# Tuning a minibinder against Noc_0368, one side chain at a time

The target is the UPF0301 protein Noc_0368 from Nitrosococcus oceani: MKTMCYFRNHFLIAMPALDDVNFARTVTFICEHNQDGAMGIIINRPLSITLDQMLQHIKVKDCPQEVGEMPVFLGGPIQQERGFVLHRPIGQWETTLRVGDEVGITTSRDILDAITQGKGPPQTLIALGYAGWGPNQLEQELAENAWLSTPANSTVVFDTPYQQRWEAAAALAGVDLSRLSGEIGHA

The starting design is a 66-residue minibinder: MSELEKRAEEVAEQTKKYLEENFDVDVSFLIAEIYDGNGDPQFWVIIFYRLKGEDDWRMLVFNVFQ

Co-folded model of the target and the binder:
């Protein structure tokens, strides 16, 4: 019986016609989806700041250069003061939610401390804030064709340059976004 | 400096002044630029603060946009 369809561990890919300034041309990695709503992280909107620039303000010492040069992403419009780390492998951090078999999302400080000491997971994405949907809201937006959805791929999250993630995620679903501008014909 | 960026700096300075006048805190801030889906700039004002004598920093974020 398949009366409920949830999109945990999927990408939501903004259709070209979506003009919400928070979500236009975004890829959102859905970390949780159930009857109470959904939560995700936008993975292709970097802030103009690096991790090192933030760490200087919070008294974190001696970050390795390659770690400090990591971009910090706008994960979404909700609670932008909250940090989230997407990471592979899942590991054993204090507040990790498993999103699928490979990827965890962690909010505890232990992962940030490890990252800044060069002892973090080999693949990370650091975000401030998240995207959220209330009960049935994501389902309604999908029914209205606001989003293309596809099973997530950790290569897009961690290995694909962020400028290419929107088109790369759509390609996973077999869609060339340049051919969908303004004239959408999918079922 | 754009008018929007100047506004972001004003928000940052006003917030810093408010916090320092009303609480016993250290305050620092950062202004980050981001572009929305239409290519228009927005600015985040990121405020770091902590109680004096403590090591635990907290953060506030304000969006400044057109």
């Amino acid at each position: 019986m398949k009366t409920m369809c949830y999109f945990r561990n999927h990408f939501l890919i903004a259709m070209p016609a979506l003009d919400d300034v928070n979500f236009a041309r975004t890829v959102t990695f859905i970390c949780e989806h159930n009857q109470d709503g959904a939560m995700g992280i936008i993975i292709n909107r970097p802030l103009s700041i690096t991790l090192d620039q933030m760490l200087q303000h919070i008294k974190v010492k001696d970050c390795p250069q390659e770690v400090g040069e990591m971009p910090v992403f706008l994960g979404g419009p909700i609670q932008q003061e909250r940090g989230f780390v997407l990471h592979r492998p899942i590991g054993q951090w204090e507040t990790t939610l498993r999103v699928g078999d490979e990827v965890g999302i962690t909010t505890s400080r232990d992962i940030l401390d490890a990252i800044t000491q060069g002892k973090g997971p080999p693949q990370t994405l650091i975000a401030l804030g998240y995207a959220g949907w209330g009960p049935n809201q994501l389902e309604q937006e999908l029914a209205e064709n606001a989003w293309l959805s596809t099973p997530a791929n950790s290569t897009v999250v961690f290995d694909t340059p962020y400028q290419q993630r929107w088109e790369a995620a759509a390609a996973l679903a077999g869609v060339d976004l340049s051919r969908l501008s303004g004239e959408i014909g999918h079922a | 400096m754009s008018e929007l960026e100047k506004r972001a700096e004003e928000v940052a300075e006003q917030t810093k002044k408010y916090l320092e006048e009303n609480f016993d805190v250290d305050v620092s801030f950062l202004i980050a630029e981001i572009y929305d889906g239409n290519g228009d700039p927005q600015f985040w004002v990121i405020i770091f603060y902590r109680l004096k004598g403590e090591d635990d920093w907290r953060m506030l974020v304000f969006n400044v946009f057109q």

The site centers on a target loop carrying Leu47, Ser48 and Ile49, and a helix carrying Gln53, Met54, His57 and Ile58. The binder lays its strands across this largely hydrophobic surface, with its Glu33 bonded backbone to backbone with target Ser48. Target Leu74 and Leu128 extend the patch, while Arg25, Arg45, Gln80, Glu81 and Arg109 offer polar partners.

Every structure and binding outcome here is computed, not measured. Each step makes one substitution in the baseline, the best design so far.

## 1. Leucine 30 to phenylalanine

Binder Leu30, on the first strand, rests against target Ile49, Gln53, Met54 and His57. Does phenylalanine make a stronger binder, a weaker one, or no difference?

Prediction: A weaker binder, so Leu30 stays.

The variant has no reliable pose from which to read contacts. A rigid ring may fit poorly where the smaller, branched leucine sits.

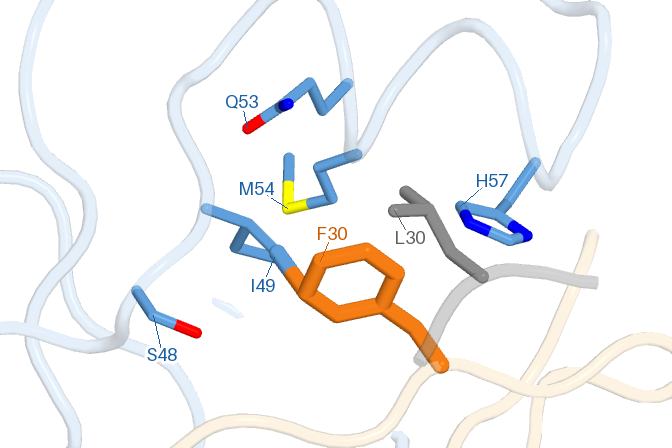
Leucine 30 (gray) to phenylalanine (orange), with target Ser48, Ile49, Gln53, Met54 and His57 in blue. The close-ups each come from a single predicted structure, whose polar contacts are dashed; a bond that most other predictions lack is treated as absent in the text.

## 2. Asparagine 63 to serine

On the third strand, binder Asn63 hydrogen bonds to target Gln80. With serine there, is the complex more or less stable?

Prediction: About equally stable, and the baseline is unchanged.

The pose is uncertain, so serine's contacts are unknown. The tie suggests that asparagine is not essential here.

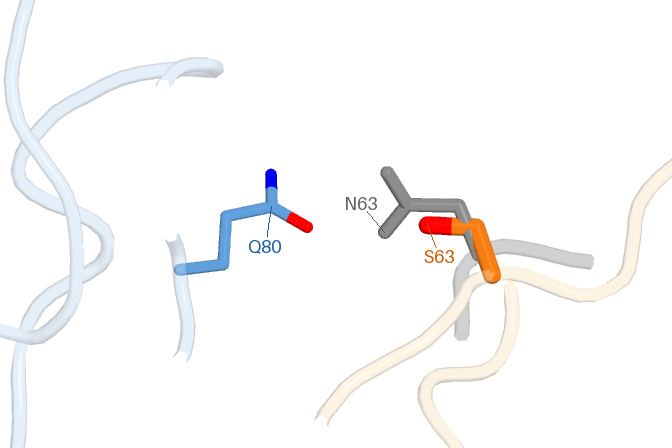
Asparagine 63 to serine, with target Gln80.

## 3. Phenylalanine 48 to glutamine

Binder Phe48, on the second strand, lies against target Met54, His57 and Ile58. True or false: glutamine here would favor binding.

Prediction: False; it disfavors binding, and Phe48 stays.

No dependable pose emerges. Trading an aromatic ring for a polar amide probably gives up hydrophobic packing against the target helix.

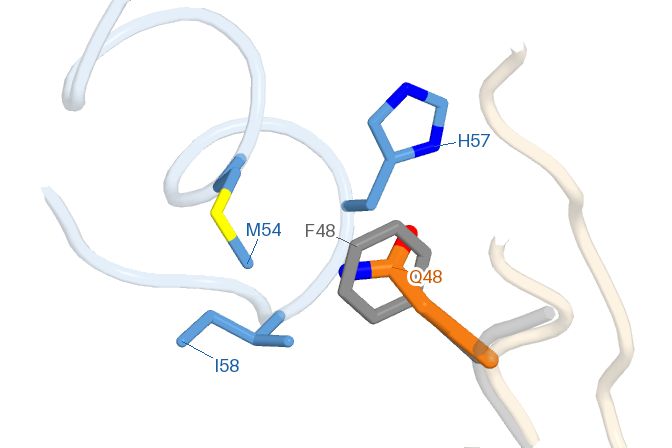
Phenylalanine 48 to glutamine, overlaid on the earlier design's pose, with target Met54, His57 and Ile58.

## 4. Tryptophan 57 to tyrosine

Trp57, in a binder loop, leans on target Ile58 and Lys59. Where does tyrosine belong: stronger binder, weaker binder, or no change?

Prediction: Stronger binder. Tyr57 joins the baseline.

Tyrosine touches the same target residues. Elsewhere, binder Ala32 gains contact with target Leu47, and binder Ser28 stops packing against target His57. The smaller ring may let the binder settle differently, though the contacts do not clearly explain the gain.

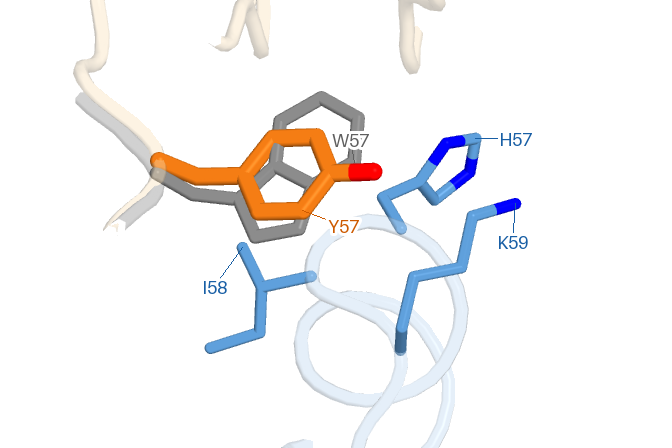
Tryptophan 57 to tyrosine, with target His57, Ile58 and Lys59.

## 5. Leucine 30 to phenylalanine

In the new baseline, binder Leu30 touches target Ile49, Gln53 and His57. Would phenylalanine make this complex more or less stable?

Prediction: Much less stable. Leucine remains.

Again the variant cannot be placed with confidence. A loss in both backgrounds suggests that the ring's size or shape is a poor match for this spot.

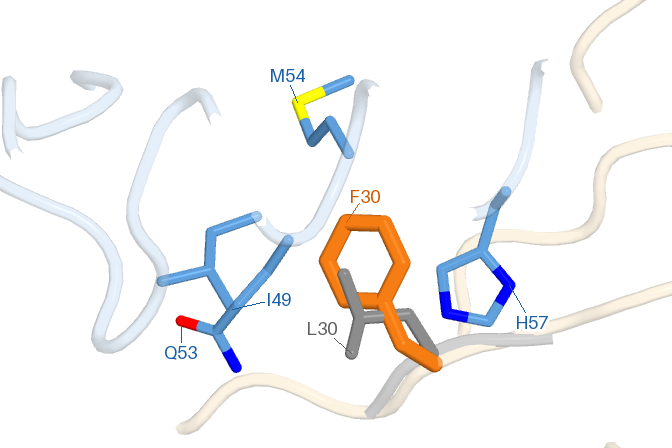
Leucine 30 to phenylalanine, overlaid on the earlier design's pose, with target Ile49, Gln53, Met54 and His57.

## 6. Alanine 32 to tyrosine

Binder Ala32, on the first strand, meets target Leu47 and Ile49. True or false: tyrosine would improve on the baseline's binding.

Prediction: False; it strongly disfavors binding and is dropped.

The modelled pose is too uncertain to interpret. Since neighboring Glu33 pairs with the target backbone, a bulky ring here could force the chains apart.

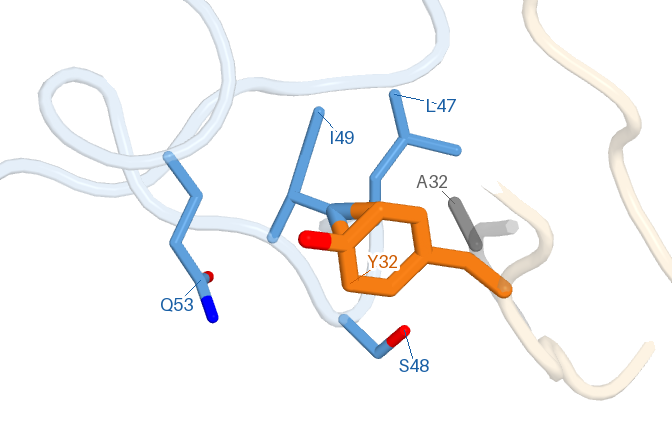
Alanine 32 to tyrosine, with target Leu47, Ser48, Ile49 and Gln53.

## 7. Asparagine 38 to tyrosine

Asn38, in a binder loop, hydrogen bonds to target Arg25 in the baseline. Is the tyrosine version a stronger binder, a weaker one, or the same?

Prediction: Stronger. Tyr38 is carried forward.

Tyrosine packs against target Arg25 and His186 and hydrogen bonds to His186, as does the backbone of binder Gly37. Binder Trp44 loses touch with target Leu128, and binder Asn63 loses its bond to target Gln80. A broad ring with a polar tip plausibly offers enough to outweigh those losses.

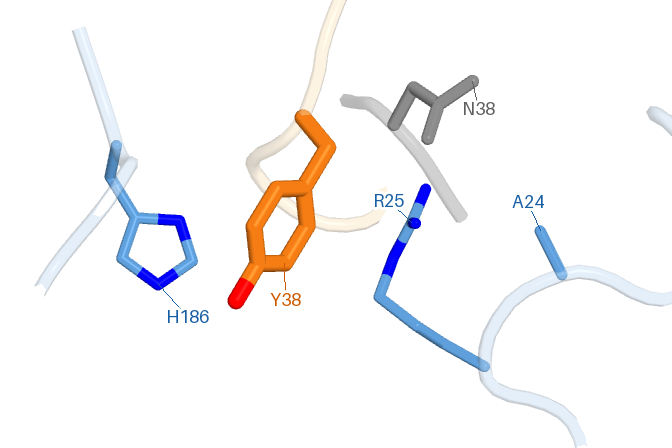
Asparagine 38 to tyrosine, with target Ala24, Arg25 and His186.

## 8. Methionine 59 to arginine

Binder Met59, on the third strand, sits against target Met54 and Glu81. If arginine goes in, does the complex gain or lose stability?

Prediction: It loses a great deal, so Met59 stays.

Arginine keeps those partners and hydrogen bonds to the Glu81 backbone, but forms no salt bridge. Binder Tyr38 shifts from target Arg25 and His186 to Val21 and Ala24, and binder Gly37 loses its bond to His186. The cost may come from placing a charge beside hydrophobic Met54, from the loop's altered contacts, or both.

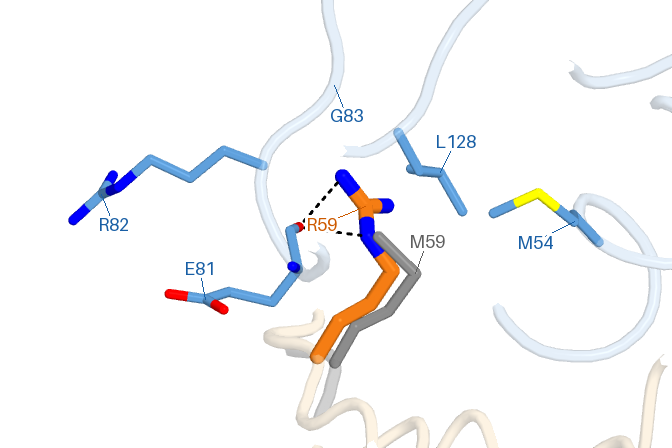
Methionine 59 to arginine, with target Met54, Glu81, Arg82, Gly83 and Leu128.

## 9. Alanine 32 to tryptophan

Binder Ala32 now tucks against target Leu47. True or false: tryptophan at this strand position would favor binding.

Prediction: False; binding is far weaker, and alanine is retained.

There is no trustworthy pose. Together with the tyrosine result, this suggests too little room for a large aromatic side chain.

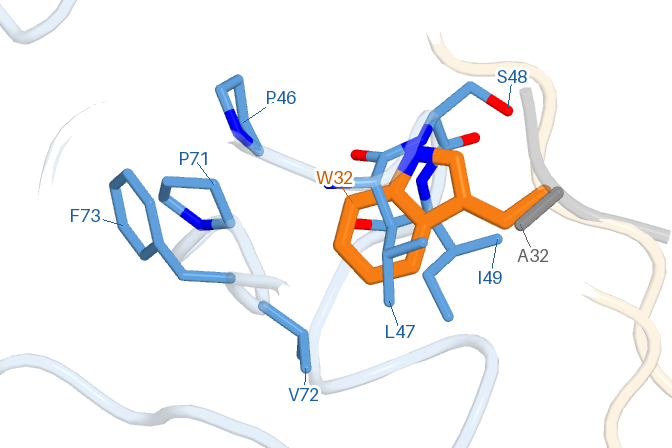
Alanine 32 to tryptophan, overlaid on the earlier design's pose, with target residues including Leu47, Ser48, Ile49 and Phe73.

## 10. Phenylalanine 48 to methionine

Binder Phe48 still covers target Met54, His57 and Ile58. Does methionine strengthen binding, weaken it, or leave it alone?

Prediction: It weakens binding greatly. The baseline keeps Phe48.

The variant's placement is unresolved. Both polar glutamine and nonpolar methionine fall short, so the helix probably favors the ring's broad, rigid face over hydrophobicity alone.

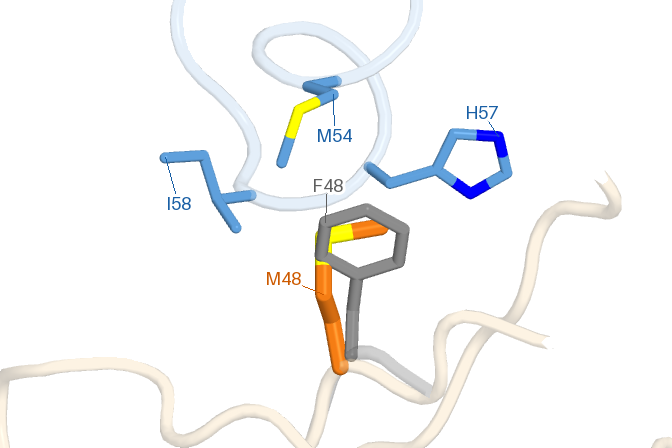
Phenylalanine 48 to methionine, with target Met54, His57 and Ile58.

## 11. Glycine 37 to asparagine

Binder Gly37, in the loop beside Tyr38, hydrogen bonds through its backbone to target His186. Is the complex more or less stable with asparagine?

Prediction: Less stable, so glycine stays.

Asparagine contacts target Ala24 and Arg25, but the backbone bond disappears and binder Tyr38 no longer packs against target Arg25 or His186. The added side chain may displace the tyrosine or restrict a loop shape that glycine allows.

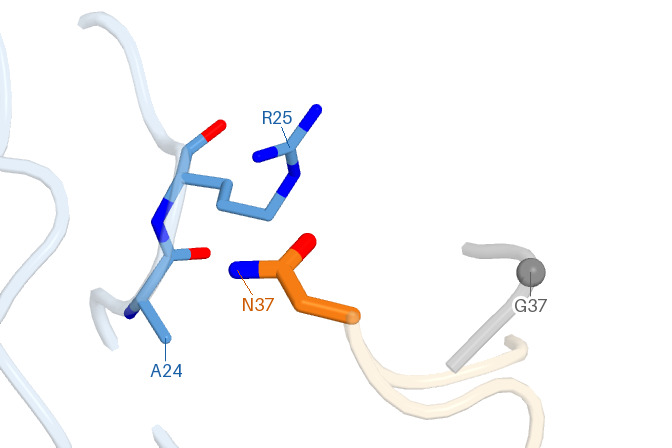
Glycine 37 to asparagine, with the old binder overlaid on the new pose beside target Ala24 and Arg25.

## 12. Glutamine 42 to glutamate

On the second strand, binder Gln42 hydrogen bonds to target Arg45 and the backbone of target Val21. True or false: glutamate would favor binding.

Prediction: True. Glu42 enters the baseline.

A salt bridge with Arg45 replaces those bonds. Glutamate adds negative charge with little change in shape, which likely explains the gain. It comes even though binder Gly37 loses its bond to target His186 and Tyr38 stops packing there.

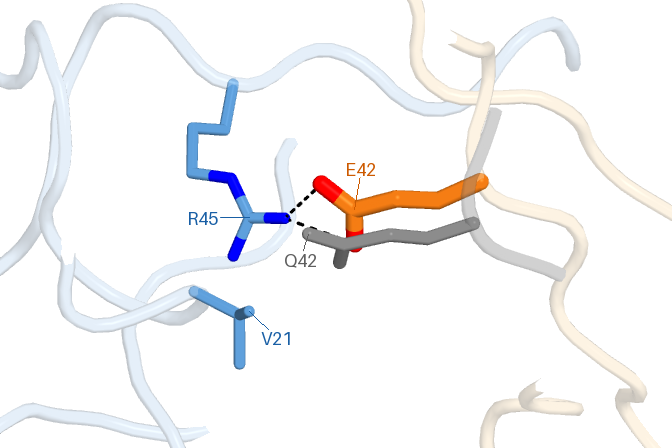
Glutamine 42 to glutamate, with target Val21 and Arg45.

## 13. Glutamate 9 to tyrosine

Glu9, on the binder's helix, makes no lasting contact with the target. Does tyrosine give a stronger binder, a weaker binder, or no change?

Prediction: Essentially no change, and Glu9 stays.

Tyrosine finds no consistent partner either, probably because the position lies away from the interface.

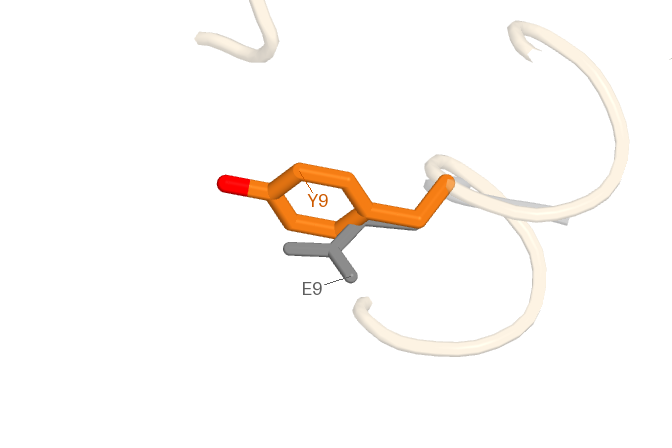
Glutamate 9 to tyrosine, with no target residue near enough to draw.

## 14. Valine 61 to leucine

Binder Val61, on the third strand, touches target Gln80. Would leucine raise or lower the stability of the complex?

Prediction: Stability is about the same. Valine remains.

Leucine keeps Gln80 and reaches target Leu128, which binder Met59 now touches too. The contacts leave unexplained why this extra packing brings no clear benefit.

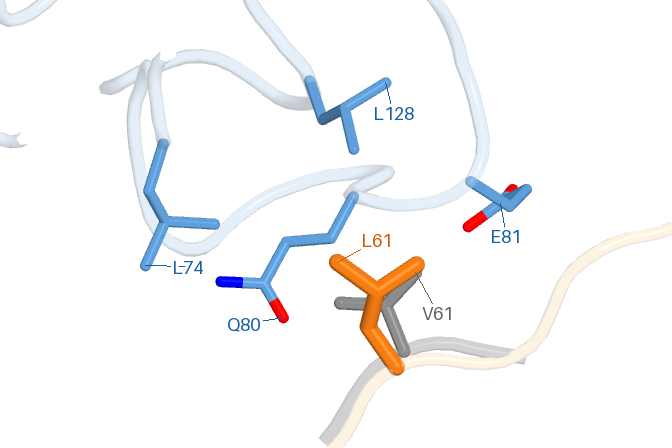
Valine 61 to leucine, with target Leu74, Gln80, Glu81 and Leu128.

## 15. Tryptophan 44 to tyrosine

Binder Trp44, on the second strand, spans target Leu47, Leu74 and Gln80. True or false: tyrosine would favor binding.

Prediction: False; binding is about the same, and Trp44 stays.

Tyrosine retains only Leu74, while binder Val61 gains contact with target Glu81. An aromatic ring against Leu74 may be enough here.

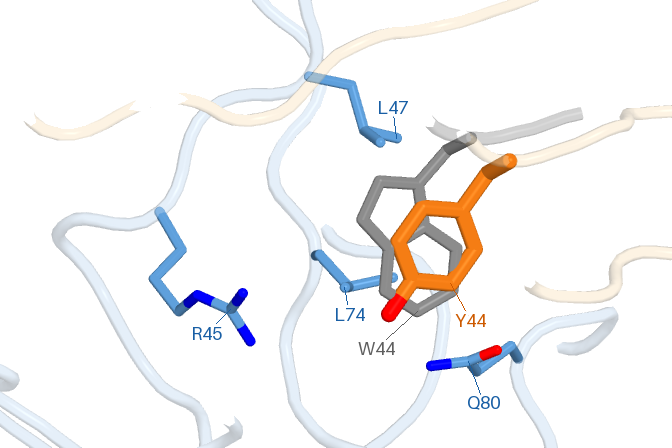
Tryptophan 44 to tyrosine, with target Arg45, Leu47, Leu74 and Gln80.

## What this target wants

The best design combines tryptophan 57 to tyrosine, asparagine 38 to tyrosine and glutamine 42 to glutamate. It is predicted to bind far better than the start, with a confidently modelled interface.

Its sequence is: MSELEKRAEEVAEQTKKYLEENFDVDVSFLIAEIYDGYGDPEFWVIIFYRLKGEDDYRMLVFNVFQ

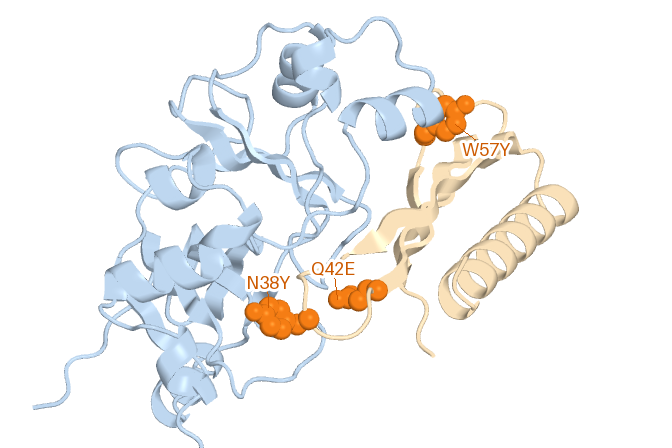
The final complex, with the target pale blue, the binder pale orange and the substituted side chains as orange spheres.

The predictions favor a closely fitted hydrophobic center beside the backbone pairing of binder Glu33 with target Ser48. On the binder, that means leucine at 30 and phenylalanine at 48 against the target helix, a small alanine at 32 against target Leu47, and an uncharged methionine at 59 beside target Met54.

Around that center, they favor tyrosine at binder position 57 against target Ile58 and Lys59, and tyrosine at 38, next to Gly37, against target Arg25. Acidic side chains complement the target's arginines: binder Glu42 pairs with Arg45, Asp36 with Arg25, and Asp56 with Arg109, although only the first pairing is probed by a substitution.

Binder positions 9, 44, 61 and 63 appear to tolerate the alternatives tried. The changes to avoid, according to the predictions, are aromatic bulk at 30 or 32, loss of the ring at 48, arginine at 59, and asparagine in place of the loop glycine at 37.